The target is a glycosyl transferase family 1 domain-containing protein from Bacteroidales, and the sequence used here may represent a single domain of it.

Target sequence: MKPDKYICYIGRPSYQKNPLFFVEVAKEVHFFHPEIKFVLLGVGYYSPELDRMKTKIAEYALEEVINLFPWLDHKKTLEYVDNSLFYLTVARYEGLPLAVIEAMSLGKAIVASDVAGNKDCVQDGYNGRLIPLEKGAFVKAICELVEDKVKRDLYGNNSRILFERKFLITNRIQELEAIYQSVKL

The site is mostly helical. It includes the hydrophobic residues Leu98, Ile101, Phe163, Ile173 and Tyr180, the polar residues His74, Lys75, Glu102 and Lys184, and loops bearing Arg12, Tyr46 and Trp71. The binder is a 63-residue minibinder with three helices.

Starting binder sequence: MTKEEVLALFKDLHRRLKEKLDRAGASPDDREEEIFDLRSFAFIFLAAIGMEDFYSEVDAALD

In silico complex, binder last:
Amino acid sequence: MKPDKYICYIGRPSYQKNPLFFVEVAKEVHFFHPEIKFVLLGVGYYSPELDRMKTKIAEYALEEVINLFPWLDHKKTLEYVDNSLFYLTVARYEGLPLAVIEAMSLGKAIVASDVAGNKDCVQDGYNGRLIPLEKGAFVKAICELVEDKVKRDLYGNNSRILFERKFLITNRIQELEAIYQSVKL
Amino acid sequence: MTKEEVLALFKDLHRRLKEKLDRAGASPDDREEEIFDLRSFAFIFLAAIGMEDFYSEVDAALD
Repeated sequence: MKPDKYICYIGRPSYQKNPLFFVEVAKEVHFFHPEIKFVLLGVGYYSPELDRMKTKIAEYALEEVINLFPWLDHKKTLEYVDNSLFYLTVARYEGLPLAVIEAMSLGKAIVASDVAGNKDCVQDGYNGRLIPLEKGAFVKAICELVEDKVKRDLYGNNSRILFERKFLITNRIQELEAIYQSVKL
Repeated sequence: MTKEEVLALFKDLHRRLKEKLDRAGASPDDREEEIFDLRSFAFIFLAAIGMEDFYSEVDAALD
């Protein structure tokens, strides 16, 4: 059974995805909003920071707050994103933030680190928040969206609009494919 | 694009990605993440061209 209210993040626990910072942010949000859960998907077998992340979760007694899932089948992962309050990323860097773009296509508000890649997808105050990698700033932005359903819905609708403007125009299909090939192949 | 053209595109991208990963000696976790990312791209691509309902067939072709 899925948690009723949760924030969703997709990423292997690695230096890039910044899982220890994610745990610190979740800890402080939990103090203000104990009913809110966090879902992290993509916890692989050899994730480099997994053991340290699990140790911190246990030290903070957050096992019931932060739900860790392996790479699920992709359709199930999309279901988790779709049913979330909003999408969160605290990554230190991104080339092509596919999970952010997916979340936008599903009409989700985004709270994202203010780094390359994410800057191309998130317009601060329009479809989400673009936040420097500082714990207090993330906690404030997250709590703001947790407390304001009207804003979450507005940012989510705007995420879908930005997705459509950037990607649904037919002549941009080749551009999207070229970007994928440039980053991944 | 036709459904056949979309399938051909993603089968080709899948093959090329696996070849790159093989050449790089990618770890099992890296492979799992990169194939997941290709599925994410396929979903986004289909959404961008109004063919979301076709995703299940494309997803199956990436096995």

All structures and binding effects described here are computed predictions, and none is an experimental measurement.

Trial 1 introduces I44M/F45V in the binder's second helix, and predicted affinity is far lower than for the starting design. Binder Ile44 originally sits among target Leu98, Ile101, Glu102 and Phe163, while its neighbour Phe45 rests against target Ile173. The mutant cannot be placed reliably on the target, so its contacts are unknown. The hydrophobic fit probably suffers, though either mutation could be responsible. The starting design is retained.

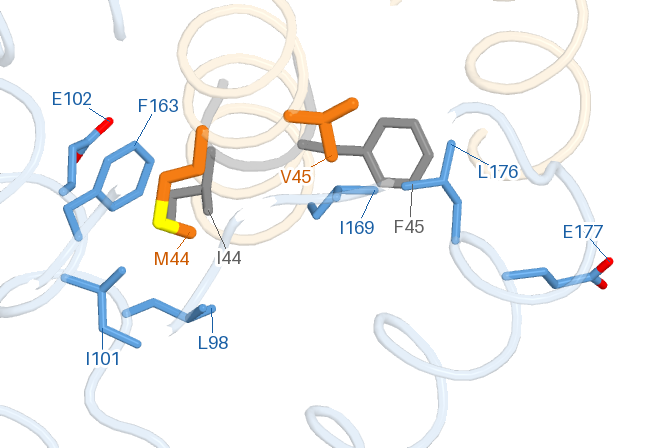
I44M/F45V near target Leu98, Ile101, Glu102 and Phe163, with old side chains in gray, new ones in orange and target residues in blue. Here and below, any dashes link polar atoms that lie close in one sampled model; the text counts only contacts that most of the models share.

Trial 2, L9P in the first helix, comes out behind in the prediction. Binder Leu9 lies against target Glu177, whereas the proline meets target Ile173. Binder Met1 and Phe10 also reach Ile173, but binder Leu13 loses target Gln181. Proline lacks the backbone NH that a helix uses for hydrogen bonding, so these shifts may reflect a distorted helix.

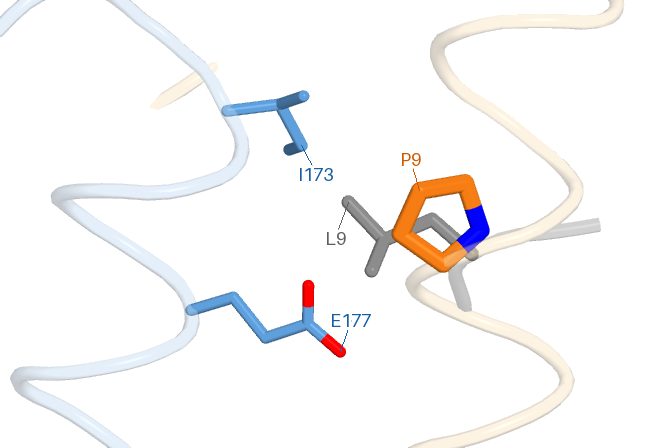
L9P with target Ile173 and Glu177.

In trial 3, the first-helix mutation L17E is predicted to diminish binding sharply. Binder Leu17 makes a hydrophobic contact with target Leu185, and with glutamate there, no dependable model of the complex emerges. A charge is probably costly in this nonpolar setting.

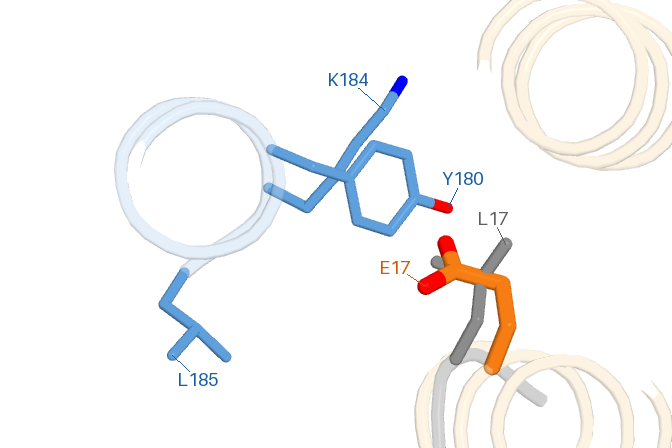
L17E with target Tyr180, Lys184 and Leu185.

Trial 4 makes K20I, one turn further along, and predicted affinity is lower. Binder Lys20 touches target Lys184 and Leu185 and donates a hydrogen bond to the backbone of Lys184. Isoleucine keeps only the Leu185 contact. Losing lysine's reach and polar tip seems to outweigh a new hydrogen bond elsewhere, between binder Ser56 and target Lys75.

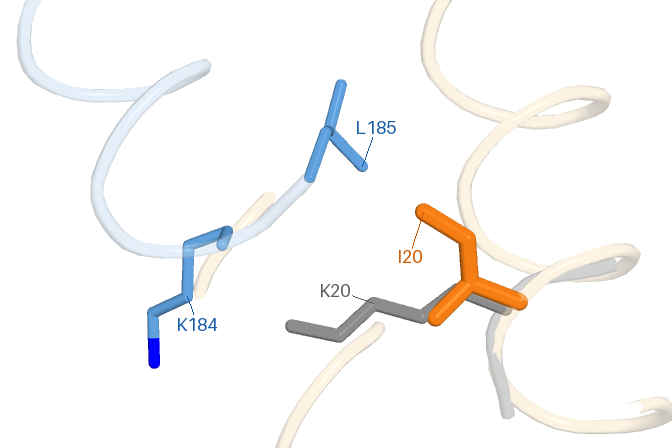
K20I with target Lys184 and Leu185.

Trial 5 tests L9A, which is predicted to diminish binding. The alanine gives up leucine's contact with target Glu177 and only grazes target Ile173. Binder Arg16 leaves target Gln181 and Leu185 for a salt bridge with Glu177, and binder Leu13 again loses Gln181. Alanine suits helices well, so the two replacements at position 9 together suggest that leucine's bulk helps seat the first helix.

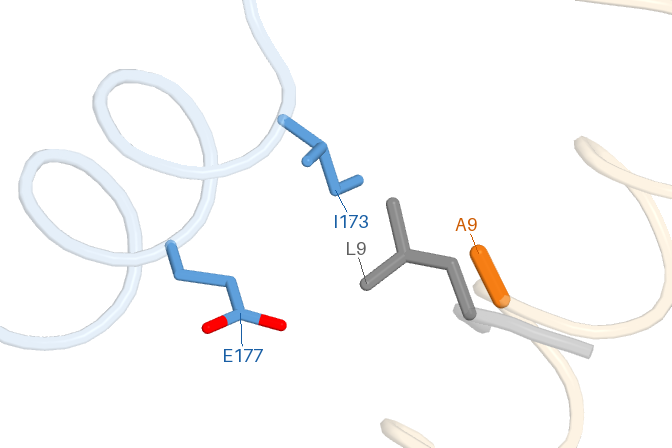
L9A with target Ile173 and Glu177.

With D29W/F36I in the second helix, trial 6 comes out behind in the prediction. Binder Asp29 contacts target Arg12, Gly44 and Tyr46 and hydrogen-bonds to the backbone of Tyr46 and Ser47. Tryptophan trades all of this for a contact with target Tyr45. Binder Phe36 spans target Trp71, His74 and Thr77, of which isoleucine reaches only Trp71. Both positions lose interactions, and their shares of the cost cannot be separated.

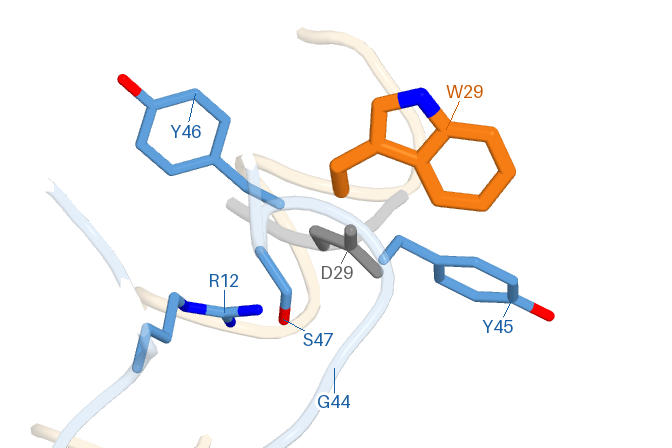
D29W with target Arg12, Gly44, Tyr45, Tyr46 and Ser47.

Trial 7 places D37V in the same helix and gives lower predicted affinity. Binder Asp37 lies against target Leu98 and forms a salt bridge with target Lys184. Valine cannot pair with a charge and merely brushes target Leu98 and Tyr180. The binder's first helix also loses its contacts with target Glu177 and Gln181, so the salt bridge may help position more than its own helix.

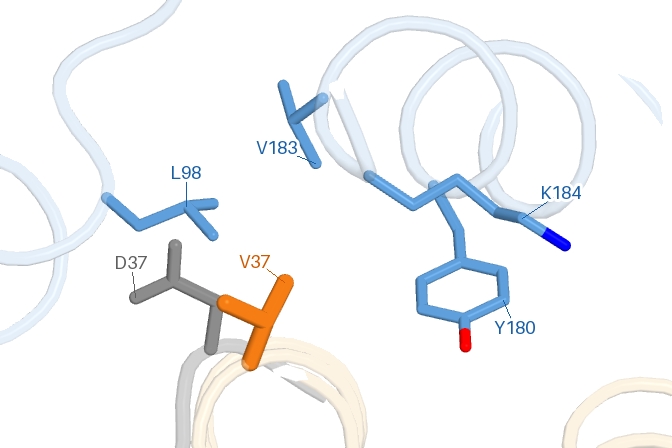
D37V with target Leu98, Tyr180, Val183 and Lys184.

Trial 8 combines E33N/F36N, and the pair is predicted to diminish binding. Both asparagines still touch target Trp71. However, the salt bridge from binder Glu33 to target Arg12 disappears, as do the contacts of binder Phe36 with target His74 and Thr77. A short neutral amide offers neither a charge nor a broad ring, and either loss could explain the result.

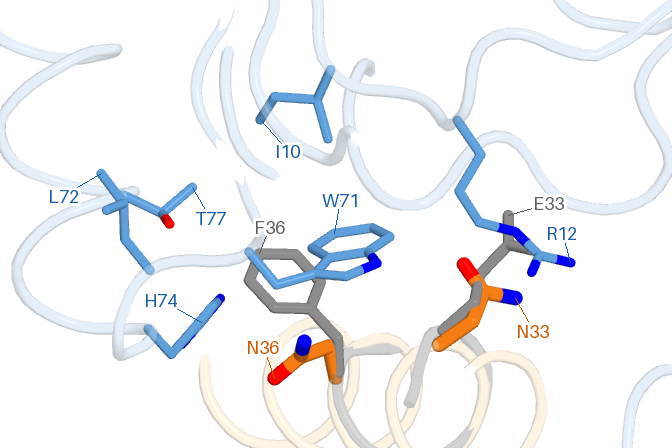
E33N/F36N with target Arg12, Trp71, His74 and Thr77.

In trial 9, A48F/D59Y comes out far behind in the prediction. Binder Ala48, late in the second helix, fits against target Phe167 and Ile173, while Asp59 in the binder's third helix only skims target His74 and Lys75. The mutant's position on the target is too uncertain to interpret. Crowding by a ring in place of a methyl group is plausible, but the tyrosine may contribute. The starting design remains the best design so far.

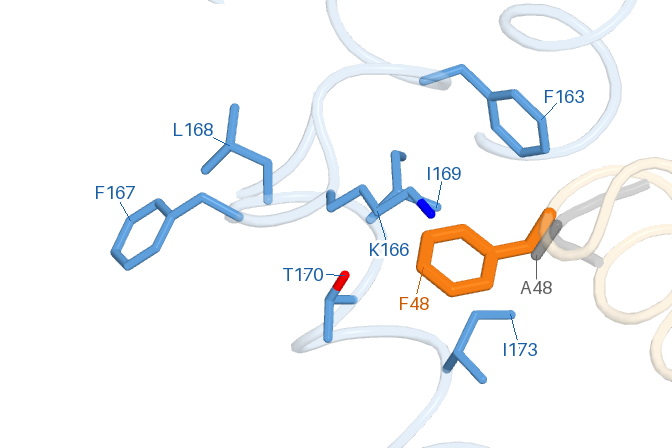
A48F with target Phe163, Phe167, Leu168 and Ile173.

Trial 10 makes S40T in the middle of the second helix, which is predicted to boost binding. Binder Ser40 hydrogen-bonds to target His74 and Glu102. Threonine keeps the bond to His74 and stays against target Leu98 and Glu102, though it no longer hydrogen-bonds to the latter. Elsewhere, binder Ser56 gains a hydrogen bond to target Lys75, and binder Asp29 loses target Arg12. The added methyl group may fill the space better, but the contacts alone do not establish this. S40T is carried forward.

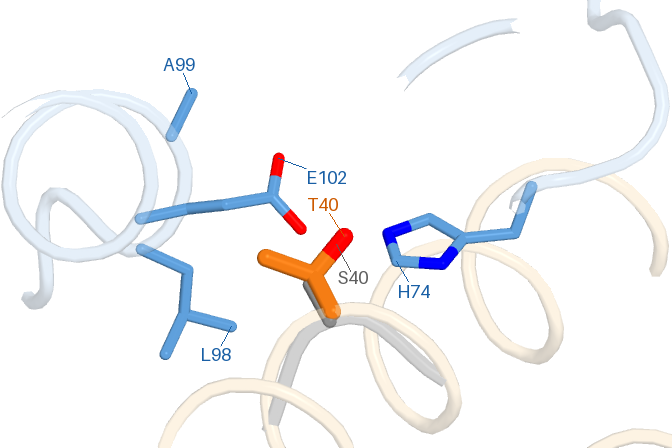
S40T with target His74, Leu98, Ala99 and Glu102.

Trial 11 adds F36I/D59S to that design, and predicted affinity is much lower. The mutations remove the binder ring that covers target Trp71, His74 and Thr77, along with an aspartate that hardly reaches target Lys75. No trustworthy arrangement of the complex results. Earlier trials make Phe36 the likelier cause, although its effect is not isolated.

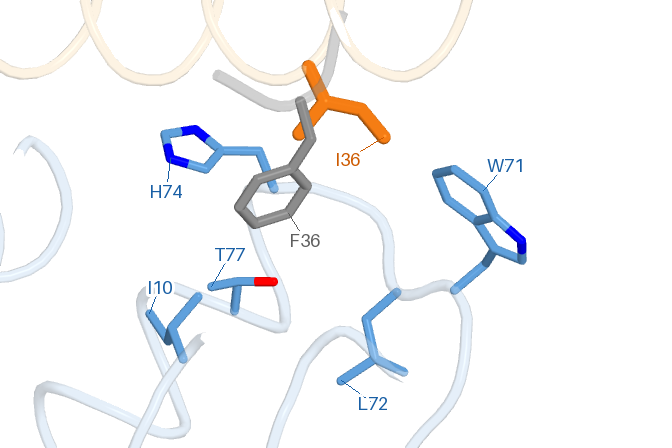
F36I with target Ile10, Trp71, Leu72, His74 and Thr77.

Trial 12, R39K/A47V in the second helix, comes out ahead in the prediction. Binder Lys39 leans on target His74 as the arginine did, and binder Val47 meets target Phe163 as the alanine did. Valine may cover that aromatic ring more fully, but neither mutation is tested alone. The other changes do not explain the gain: binder Glu52 loses its salt bridge with target Arg160, and binder Asp59 comes close to the like charge of target Asp73. Both mutations join S40T in the best design so far.

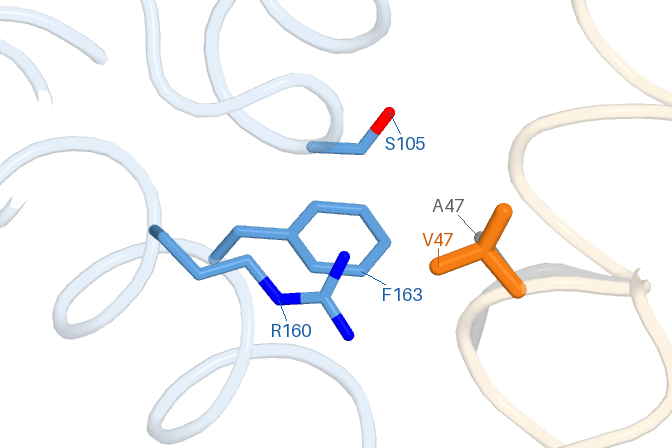
A47V with target Ser105, Arg160 and Phe163.

In trial 13, E33L/Y55W is predicted to diminish binding greatly. Leucine at binder position 33 still touches target Arg12 and Trp71 but cannot form the salt bridge. In the third helix, binder Tyr55 hydrogen-bonds to target His74 and lies against His74 and Lys75, whereas tryptophan contacts His74 and Leu78 without that bond. Binder Arg16 also loses its hydrogen bond to target Gln181. Taken together, the changes suggest that nonpolar contact is a poor substitute for these polar pairings.

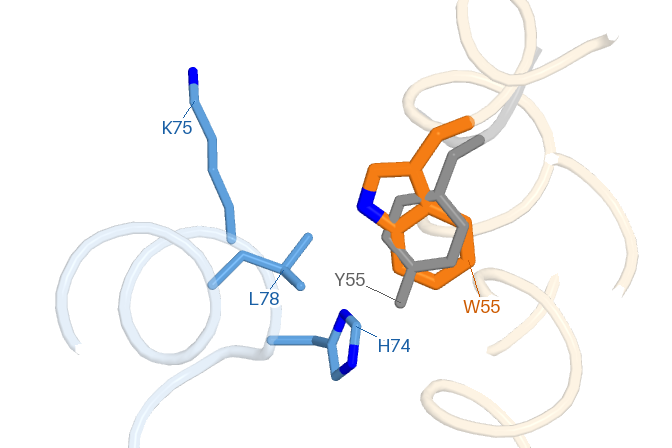
Y55W with target His74, Lys75 and Leu78.

Trial 14 introduces F36S/V47S, and the design falls far behind in the prediction. Binder Ser36 keeps target Trp71 but loses His74 and Thr77. Binder Ser47 still meets target Phe163, now with a small polar side chain. Reduced hydrophobic cover beside these aromatic target residues is a likely reason, and the pair is dropped.

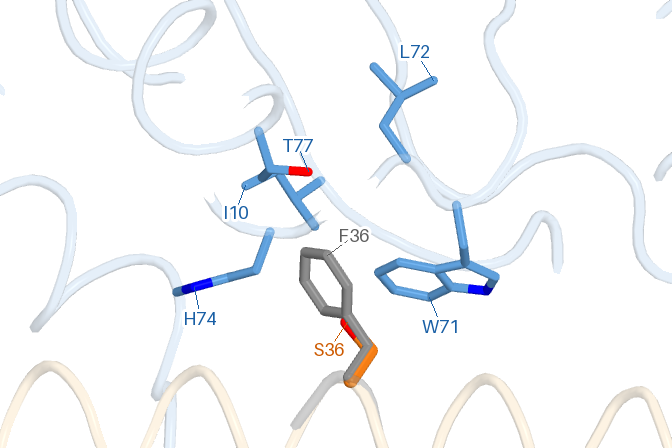
F36S with target Ile10, Trp71, Leu72, His74 and Thr77.

Trial 15 tests D29E, which leaves predicted affinity about the same. In the best design so far, binder Asp29 contacts target Gly44 and Tyr46 and hydrogen-bonds to the Tyr46 backbone. The longer glutamate lies against target Arg12 instead. The exchange appears roughly even, perhaps because an acid has alternative partners here. Asp29 stays.

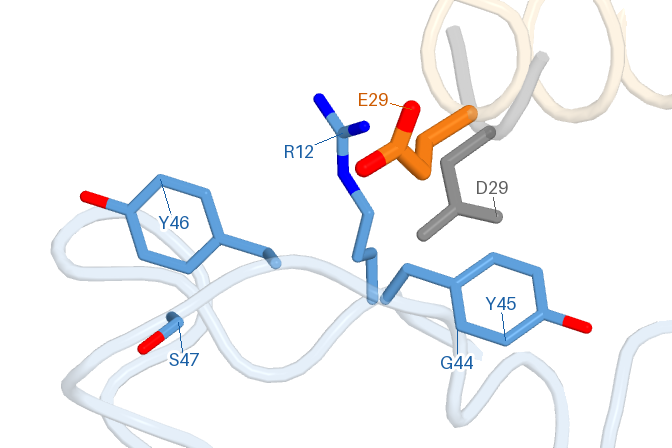
D29E with target Arg12, Gly44, Tyr45, Tyr46 and Ser47.

With A24K/A60D in trial 16, predicted affinity is higher. Position 24 in the binder's first helix has no consistent target contact as either alanine or lysine. Position 60 in the third helix has none as alanine, but as aspartate it forms a salt bridge with target Lys75, and binder Asp59 now settles against that lysine too. The new charge pair is an appealing explanation, though an indirect effect of binder Lys24 cannot be excluded. Both mutations are carried forward.

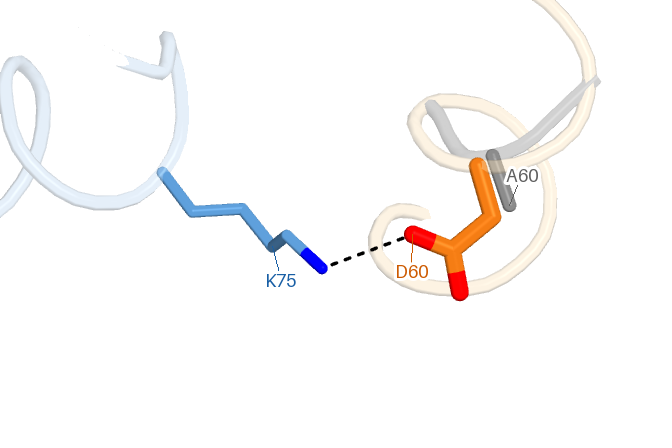
A60D with target Lys75.

Trial 17, E33Y/A48L, comes out far behind in the prediction. Binder Tyr33 touches target Arg12 and Trp71 but lacks glutamate's salt bridge. Binder Ala48 rests on target Ile173, while leucine leaves it for target Phe163, Phe167 and Leu168. The lost charge pair, crowding at position 48, or both may outweigh the wider hydrophobic contact.

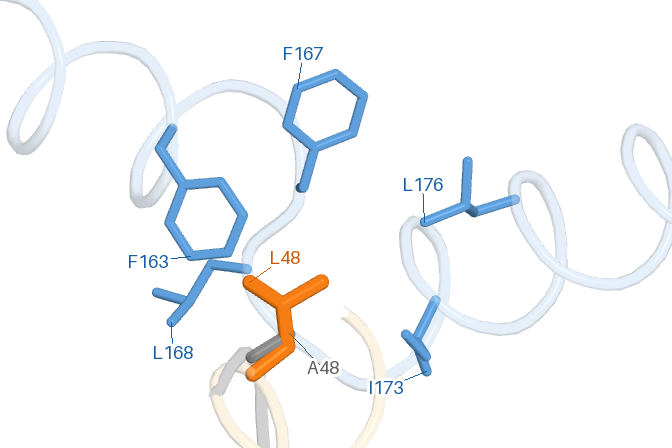
A48L with target Phe163, Phe167, Leu168 and Ile173.

Trial 18 makes the reversion T40S, which is predicted to diminish binding. Serine keeps the hydrogen bond to target His74 and regains the one to Glu102, but loses threonine's close fit against target Leu98 and Glu102. Binder Phe41 loses Leu98 as well. Alongside trial 10, this suggests that shape matters more at this position than the extra hydrogen bond. Thr40 is retained.

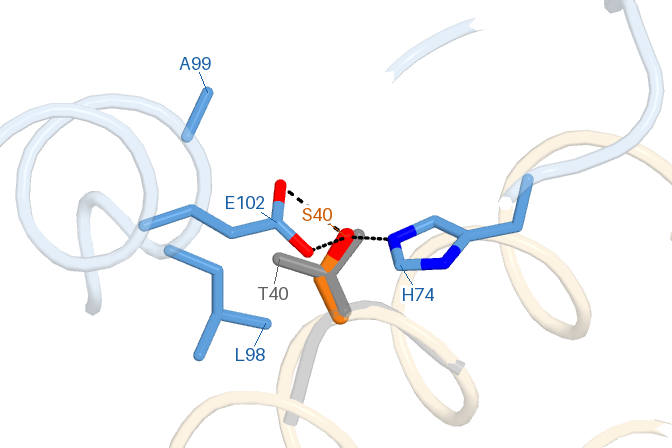
T40S with target His74, Leu98, Ala99 and Glu102.

The best design overall is the one from trial 16, carrying A24K/R39K/S40T/A47V/A60D. Its predicted affinity is far higher than that of the starting design, and its interface is modelled with confidence.

Final binder sequence: MTKEEVLALFKDLHRRLKEKLDRKGASPDDREEEIFDLKTFAFIFLVAIGMEDFYSEVDDALD

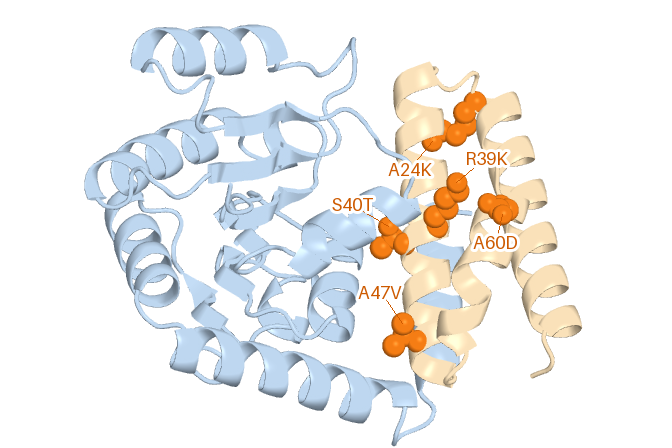
The whole final complex, with the target in pale blue, the binder in pale orange and the side chains changed by A24K/R39K/S40T/A47V/A60D as orange spheres.

The predictions favor a binder whose second helix presents a closely fitted, largely hydrophobic face. Binder Phe36 covers target Ile10, Trp71, His74 and Thr77, while binder Phe41, Phe43, Ile44 and Phe45 engage a surface that includes target Leu78, Leu98, Phe163, Ile173 and Tyr180. Threonine over serine at binder position 40 is the best-supported preference, having been tested alone in both directions. Lys39 and Val47 are favored as a pair, and position 48 appears to suit a small side chain.

Around that face, the predictions favor matched polar partners: binder Glu33 with target Arg12, binder Asp37 with target Lys184, and binder Tyr55 with target His74. Binder Asp60, introduced together with Lys24, adds a partner for target Lys75, and either acid serves at binder position 29. The first helix does best with Leu9, Leu17 and Lys20 lying along the target's C-terminal stretch.

The single mutations argue against proline or alanine at binder position 9, an acid at 17, and branched hydrophobic residues at 20 or 37. With less certainty, since the evidence comes from paired mutations, the predictions also disfavor removing the ring at 36, neutralizing 33, enlarging 48, putting serine at 47 or tryptophan at 55, and reshaping 44 and 45 together.